# Antibody variants against a bacterial KTSC domain-containing protein

Target, a bacterial KTSC domain-containing protein: MQLLRHASLCGKSAVRSSSLRSVRYDQEQRVLEVEFTNGTVHQYFDVLPEGYRGLMAAESHGRYFHYHVRDKSYRYRETN

Starting antibody Fv, numbered sequentially along each chain: VH: QVQLVQSGAEVKKPGASVKVSCKASGYTSTIYYINWVRQAPRQGLEWMGMILYGNGNTRYAQKFKDRVTMTRDTSTSTVYMELSSLRSEDTAVYYCARDVEDGDEFGMSYWGQGTLVTVSS VL: DIVMTQTPLSLSVTPGQPASISCRSSESLVDDDGENWLYWYLHKPGQPPQLLIYLVSTRASGVPDRFSGSGSGTDFTLKISRVEAEDVGVYYCMQDLKGPITFGGGTKVEIK

Predicted complex (target, then binder):
Amino acid sequence: MQLLRHASLCGKSAVRSSSLRSVRYDQEQRVLEVEFTNGTVHQYFDVLPEGYRGLMAAESHGRYFHYHVRDKSYRYRETN
Amino acid sequence: QVQLVQSGAEVKKPGASVKVSCKASGYTSTIYYINWVRQAPRQGLEWMGMILYGNGNTRYAQKFKDRVTMTRDTSTSTVYMELSSLRSEDTAVYYCARDVEDGDEFGMSYWGQGTLVTVSS
Amino acid sequence: DIVMTQTPLSLSVTPGQPASISCRSSESLVDDDGENWLYWYLHKPGQPPQLLIYLVSTRASGVPDRFSGSGSGTDFTLKISRVEAEDVGVYYCMQDLKGPITFGGGTKVEIK
Repeated sequence: MQLLRHASLCGKSAVRSSSLRSVRYDQEQRVLEVEFTNGTVHQYFDVLPEGYRGLMAAESHGRYFHYHVRDKSYRYRETN
Repeated sequence: QVQLVQSGAEVKKPGASVKVSCKASGYTSTIYYINWVRQAPRQGLEWMGMILYGNGNTRYAQKFKDRVTMTRDTSTSTVYMELSSLRSEDTAVYYCARDVEDGDEFGMSYWGQGTLVTVSS
Repeated sequence: DIVMTQTPLSLSVTPGQPASISCRSSESLVDDDGENWLYWYLHKPGQPPQLLIYLVSTRASGVPDRFSGSGSGTDFTLKISRVEAEDVGVYYCMQDLKGPITFGGGTKVEIK
């Protein structure tokens, strides 16, 4: 059951951040998956494609993620 | 170019509800937050909550979560804040405010003109 | 909630003289990447609030360079190098490191 959600995520992209290691985005499910440098992984739900593109285009992925995603209105879960 | 225009002043009795609108123009993105911030007479600024325009997701300050509802209507580019069970201490100017459009700048750069809500018997 | 404490509560300043406003937070405003999520706003009479400075020291678009911010962790300062009549209003610090977003109590700046 849970394996199907993970199978829909595309390849991960490395990011330059002391707290973030990589991100993946599933356009069909609108899920942003974030791997932290401490090894934890979060999935953020209802992330619009425009939000993902903004994240990847930003000068600082960490600042963008913090301001627009972390501790904001997105539901999320930790996956391990 | 970005502009936020709010609905007009309202006078309400205790126990009633008020719904303030905030109409946006000049936007090119759907990933912005609309924050609601109020200021009671002779008081400071108080954040009430926010709504992500693109998907309608909300986050409310704990103080207001049982009484506030934020919604949006994408067909009219309008966000609403409804506050129920009004008390006299809810008398305030209510502002909508949004973040900059550029993802490399931060903070609430665009503010509506404010809506005075007066709660009196 | 992160409590933001401003001092002084008010300032009366001779035009052309400097002003300095302090903001202290009850918790560090530093994120995991070393960024401090501290902002300054000005609320002029008869106008909505306006953003002056974000991330401690970066001026928002259109803000004159007489405004500068500094600090880190829990202690932050806004400085106005030469106060002008148009600078009258109430200054607020704000944090958005953790929800809920919280403002300081404000510092009223007046011309003497």

Every structure and effect on binding here comes from computation, not experiment.

## Heavy-chain S29→R

This swap produces far weaker predicted binding. Heavy-chain S29 has no lasting contact with the target, yet with arginine the antibody cannot be placed reliably. Lost contacts don't explain this, though added bulk or positive charge might.

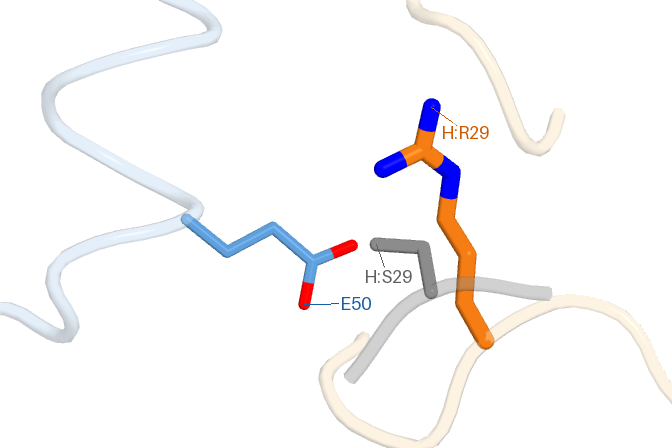
Heavy-chain S29→R overlaid on the template's pose near target E50, with the old side chain gray, the new one orange and target residues blue. Each close-up shows one of several predicted models, with close polar atoms joined by dashes; a bond that most other predictions lack is treated as absent in the text.

## Heavy-chain T30→V and light-chain D32→F

Modelled binding after these swaps moves sharply downward from the template, still the starting design. Heavy-chain T30 grazes target L48 and E50, while light-chain D32 rests against target S19 and hydrogen-bonds through its backbone to S18. Both polar side chains become hydrophobic, and either could be why no convincing complex emerges.

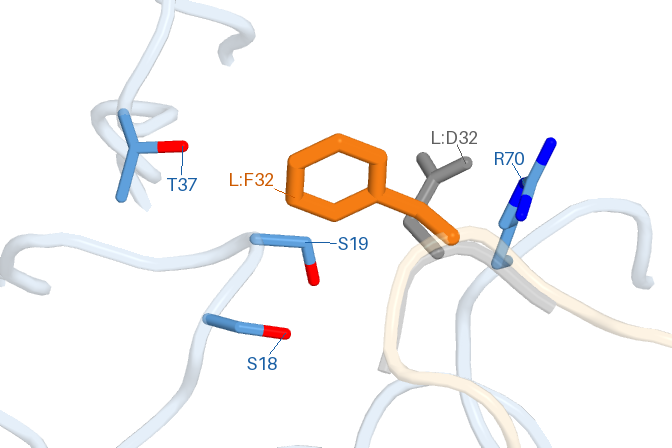
Light-chain D32→F overlaid on the template's pose, with target S18, S19 and R70.

## Heavy-chain F106→I

The predicted effect on binding is severely detrimental. Heavy-chain F106 lies against target R63 and Y67, both good partners for an aromatic ring. Branched isoleucine probably cannot replace that flat face, and the antibody's placement becomes uncertain.

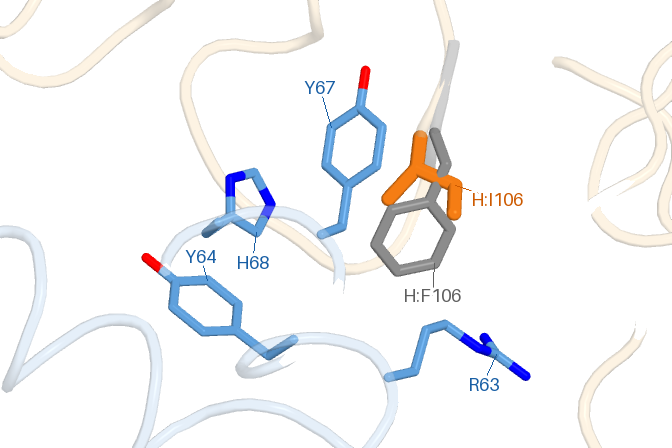
Heavy-chain F106→I with target R63, Y64, Y67 and H68.

## Heavy-chain L52→Q

This form is predicted to grip the target far less tightly. Heavy-chain L52 nestles against target Y74, whereas the glutamine variant has no dependable binding geometry. A polar amide may be a poor substitute for hydrocarbon beside that ring.

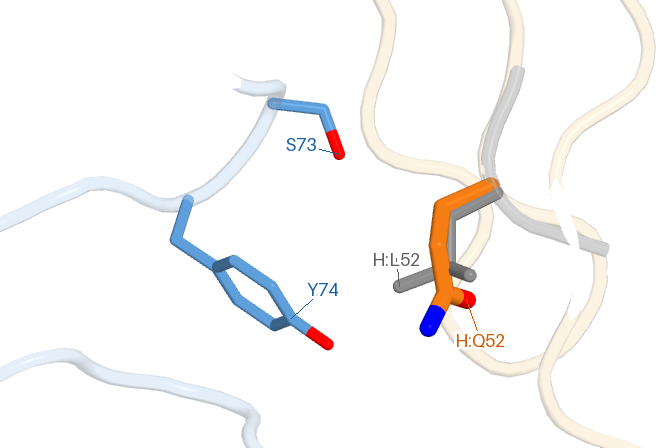
Heavy-chain L52→Q overlaid on the template's pose, with target S73 and Y74.

## Heavy-chain G103→K

The computed verdict is a large loss. Heavy-chain G103, in the CDR-H3 loop, only brushes target Y64 and H68. Long, charged lysine may fit badly there, although the modelled complex is too uncertain to show how.

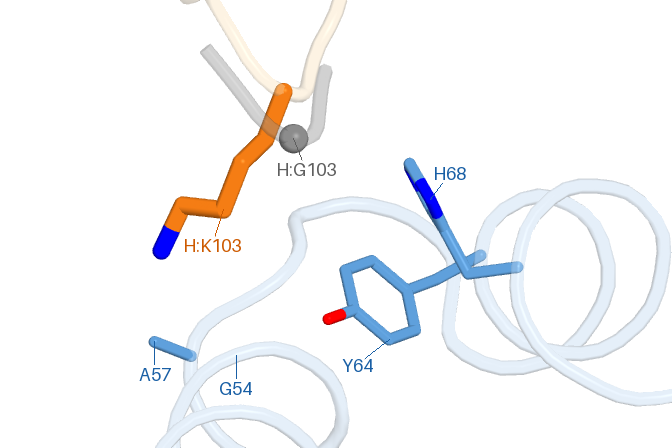
Heavy-chain G103→K with target G54, A57, Y64 and H68.

## Light-chain D32→Q

In this variant, the antibody's predicted hold is much weaker. Light-chain D32 sits against target S18 and S19, and glutamine lengthens the side chain while removing its charge. Either difference could matter, as the new contacts cannot be assigned reliably.

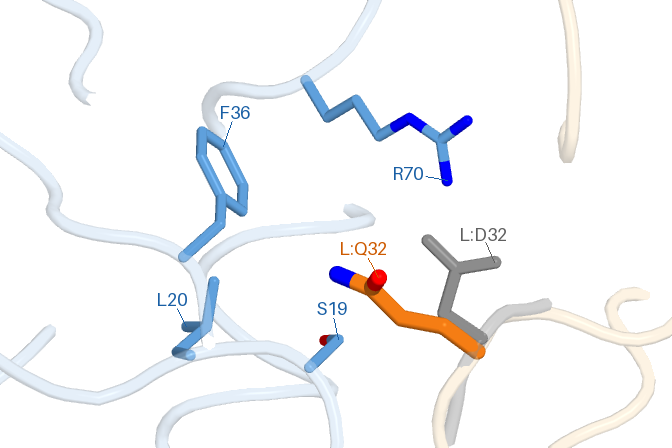
Light-chain D32→Q overlaid on the template's pose, with target S19 and R70.

## Heavy-chain G103→P

What this swap produces is far tighter predicted binding. Where glycine skimmed the surface, proline presses against target A58 and Y64. Elsewhere, heavy-chain Y33 gains packing against target S73 and a hydrogen bond to its backbone, and heavy-chain R59 adds one to the backbone of target D71.

Unlike lysine, proline offers a compact nonpolar ring and restricts the backbone, which plausibly settles the loop into a complementary shape. This variant becomes the template.

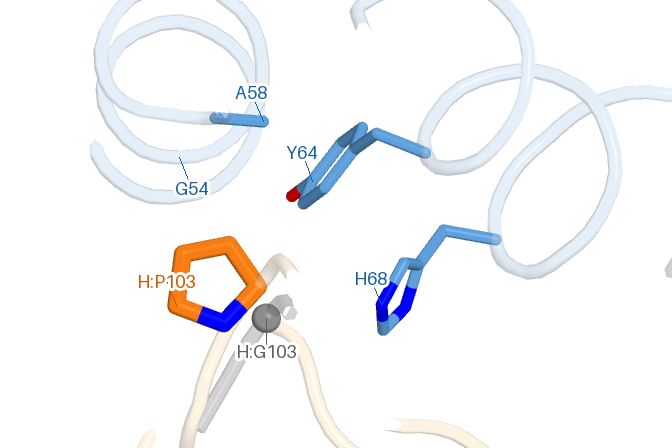
Heavy-chain G103→P with target G54, A58, Y64 and H68.

## Heavy-chain N55→L and D104→K

Per the model, binding falls far below the template's. Heavy-chain N55 and D104 hydrogen-bond to the target backbone at D46 and E59, respectively. Leucine's side chain cannot make such a bond, and lysine cannot accept one, however attractive its charge looks beside target E59. Without a trustworthy pose, the two effects remain entangled.

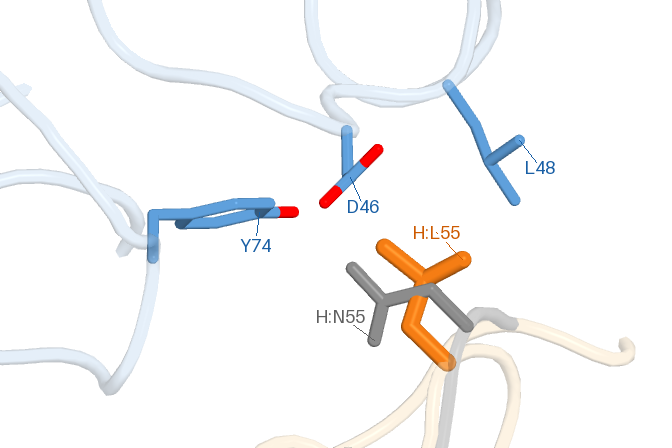
Heavy-chain N55→L with target D46, L48 and Y74.

## Heavy-chain T30→F and light-chain D32→W

This pair's effect on computed binding is strongly unfavorable. In the current template, heavy-chain T30 hydrogen-bonds to target E50, and light-chain D32 forms a salt bridge with target R70. Bulky aromatics would likely sacrifice those side-chain interactions, and no clear binding mode appears.

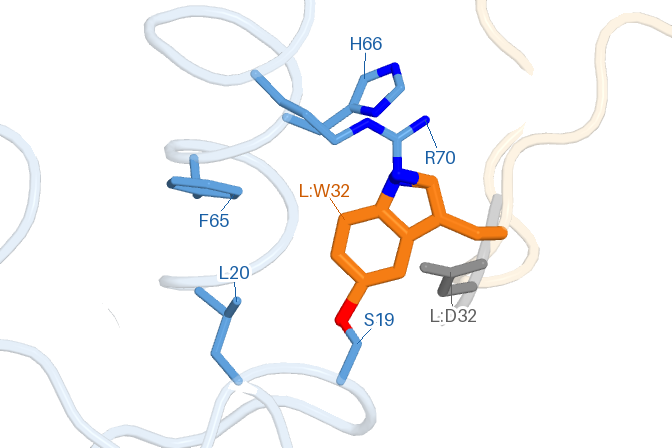
Light-chain D32→W with target S19, H66 and R70.

## Heavy-chain I31→V and light-chain E35→D

This form is expected to grip the target more tightly. Heavy-chain V31 keeps isoleucine's packing against target E50 and G51, and light-chain D35 keeps the salt bridge with target R63. Shorter side chains may reach the same partners more comfortably, but the contacts neither explain the gain nor single out a swap. Both join the template.

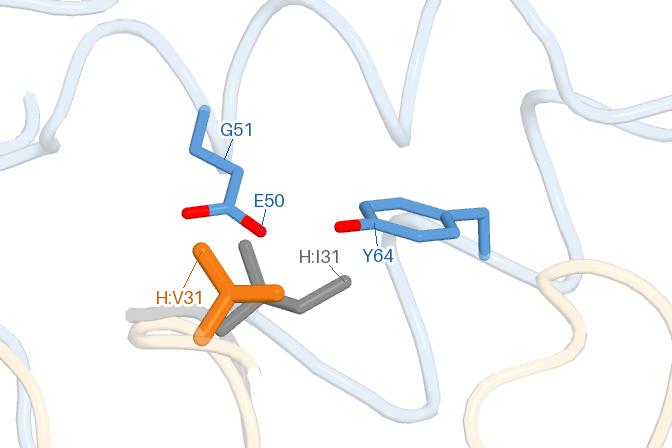
Heavy-chain I31→V with target E50, G51 and Y64.

## Heavy-chain D104→N and light-chain G99→M

The predicted verdict is a steep loss. Neutralizing heavy-chain D104 should ease repulsion from target E59, but could alter the hydrogen bond to its backbone. Methionine adds bulk at light-chain G99, whose backbone bonds to target D71. The resulting complex is too ill-defined to implicate either.

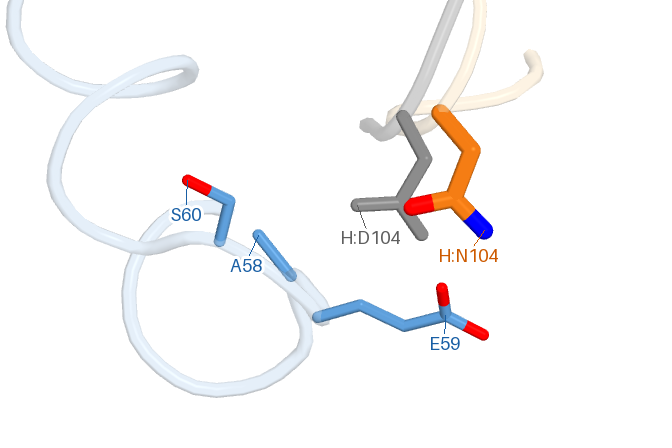
Heavy-chain D104→N overlaid on the template's pose, with target A58, E59 and S60.

## Heavy-chain D99→Y and light-chain D32→N

Here the modelled hold on the target is far weaker. Heavy-chain D99 touches and hydrogen-bonds to target Y67, where a second tyrosine might cause crowding. Light-chain D32, beside target S19, also loses its charge. Neither replacement's contacts can be read with confidence.

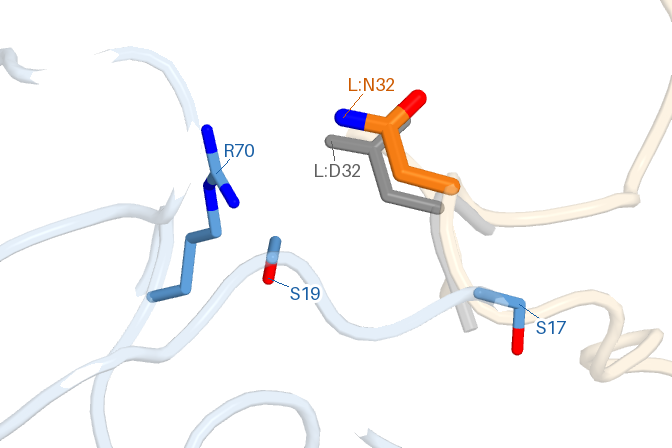
Light-chain D32→N overlaid on the template's pose, with target S17, S19 and R70.

## Heavy-chain V100→P

This swap yields tighter predicted binding. Valine makes no consistent target contact, and proline only grazes target Y67. At target H66, packing from light-chain D31 appears while a backbone hydrogen bond from light-chain D96 disappears. With so little direct contact, the benefit may come from stiffening CDR-H3. The template takes on this proline.

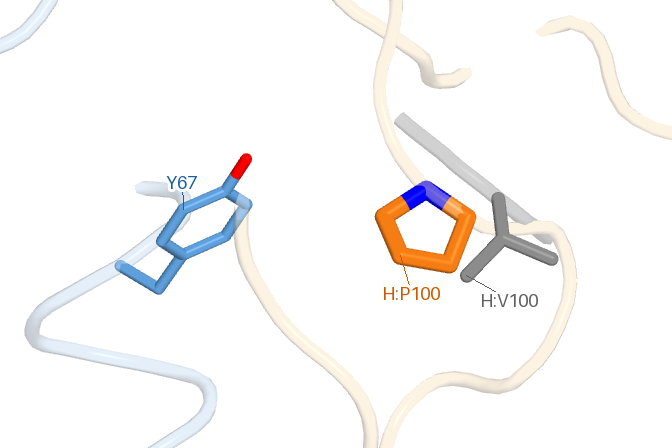
Heavy-chain V100→P with target Y67.

## Heavy-chain S29→E and N57→D

Relative to the template, computed binding drops sharply. Heavy-chain E29, like the serine, hardly reaches target E50, while heavy-chain D57 loses asparagine's close fit against target S73. Heavy-chain Y33 also stops packing there, and heavy-chain D99 loses its hydrogen bond to target Y67. Extra negative charge near target E50 and D46 may be unwelcome.

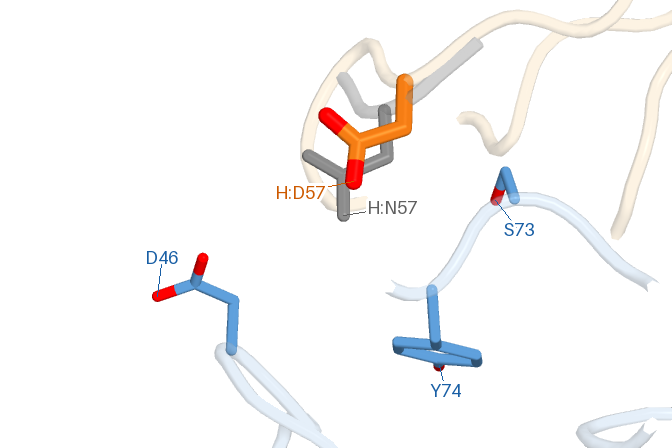
Heavy-chain N57→D with target D46, S73 and Y74.

## Light-chain Y39→F

The predicted effect on binding is roughly neutral. Either ring makes only glancing contact with target Y67, suggesting the light-chain hydroxyl contributes little. Other contacts reshuffle: light-chain D96, for example, trades packing against target Y67 for a salt bridge with K72. The template keeps its tyrosine.

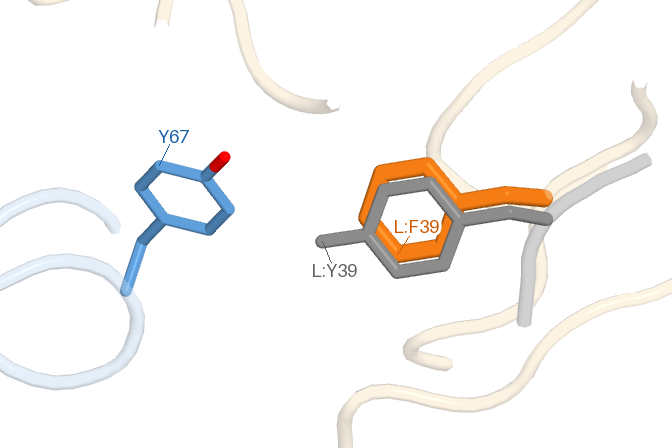
Light-chain Y39→F with target Y67.

## Heavy-chain S29→T and F106→Q

This form grips the target less tightly in the model. Heavy-chain T29 gains a hydrogen bond to target E50, while heavy-chain Q106 keeps contact with target Y67 but loses R63. The earlier isoleucine result makes the missing ring the likelier cause, though this pair does not isolate it.

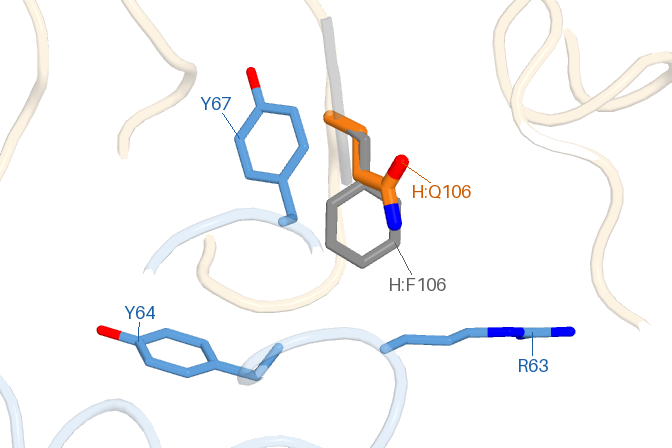
Heavy-chain F106→Q with target R63, Y64 and Y67.

## Heavy-chain L52→D and light-chain G99→R

The model's verdict is a large loss. Heavy-chain D52 exchanges leucine's packing against target Y74 for a hydrogen bond. Light-chain R99 loses glycine's backbone bond to target D71 and lies against K72, bringing positive charges together. Lost packing and repulsion could both contribute.

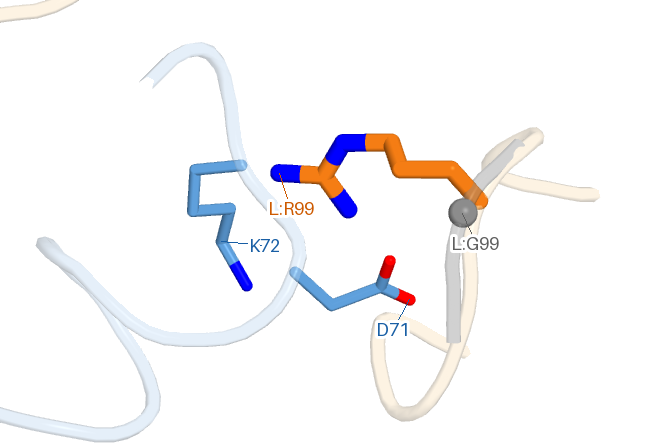
Light-chain G99→R with target D71 and K72.

## Heavy-chain L52→N and S109→L

In this variant, the predicted hold is weaker. Heavy-chain N52 hydrogen-bonds to target S73 and Y74 but gives up leucine's packing. Heavy-chain position 109 has no stable target contact before or after, though it could act indirectly. Every variant with a polar residue at heavy-chain position 52 fares worse, suggesting that hydrophobic contact matters more there than hydrogen bonds.

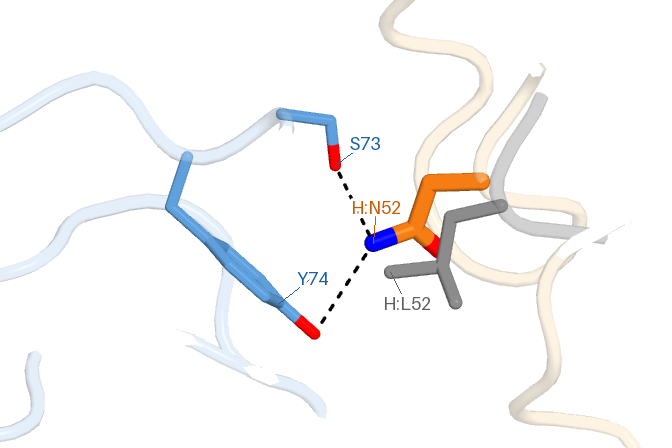
Heavy-chain L52→N with target S73 and Y74.

## The final template

The best design carries heavy-chain I31→V, V100→P and G103→P, plus light-chain E35→D. It has a confidently modelled interface and is predicted to bind far better than the start.

Its sequence: VH: QVQLVQSGAEVKKPGASVKVSCKASGYTSTVYYINWVRQAPRQGLEWMGMILYGNGNTRYAQKFKDRVTMTRDTSTSTVYMELSSLRSEDTAVYYCARDPEDPDEFGMSYWGQGTLVTVSS VL: DIVMTQTPLSLSVTPGQPASISCRSSESLVDDDGDNWLYWYLHKPGQPPQLLIYLVSTRASGVPDRFSGSGSGTDFTLKISRVEAEDVGVYYCMQDLKGPITFGGGTKVEIK

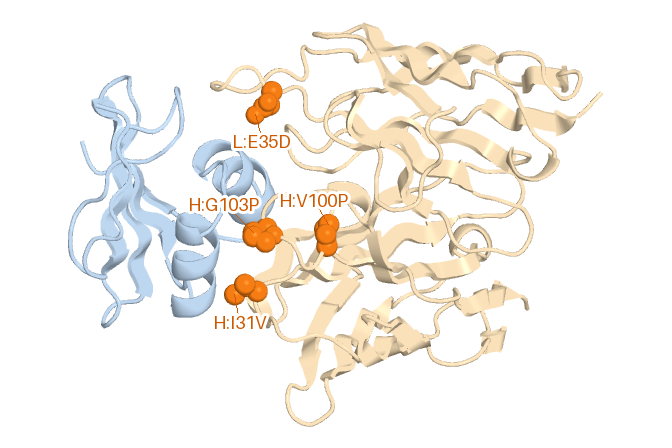
The final complex, with the target pale blue, the antibody pale orange and side chains that differ from the start as orange spheres.

## What this target wants from a binder

The predictions favor aromatic rings against the target's helical R63 and Y67, supplied by heavy-chain F106 and light-chain W37. Short acids complete that patch: light-chain D35 pairs with target R63, and heavy-chain D99 hydrogen-bonds to target Y67. Proline is favored at heavy-chain positions 100 and especially 103, probably in part for shaping the loop.

Along the target's D71–Y74 loop, the modelled interface uses heavy-chain L52 for hydrophobic packing, Y33 for packing and hydrogen bonds, and R59 for a salt bridge, with light-chain G99 offering its backbone. Light-chain D32 and D33 meet the target's S17–S19 loop, the former also pairing with target R70. Small heavy-chain T30 and V31 fit around target E50, while polar heavy-chain N55 and D104 bond to the target's backbone.

The predictions argue against removing the ring at heavy-chain 106, making heavy-chain 52 polar, placing long positive side chains at heavy-chain 29 or 103, or replacing light-chain D32. With less certainty, because those swaps come in pairs, they also discourage enlarging light-chain G99, adding acids near the target's own, or disturbing the hydrogen bonds of heavy-chain T30, N55, D99 and D104.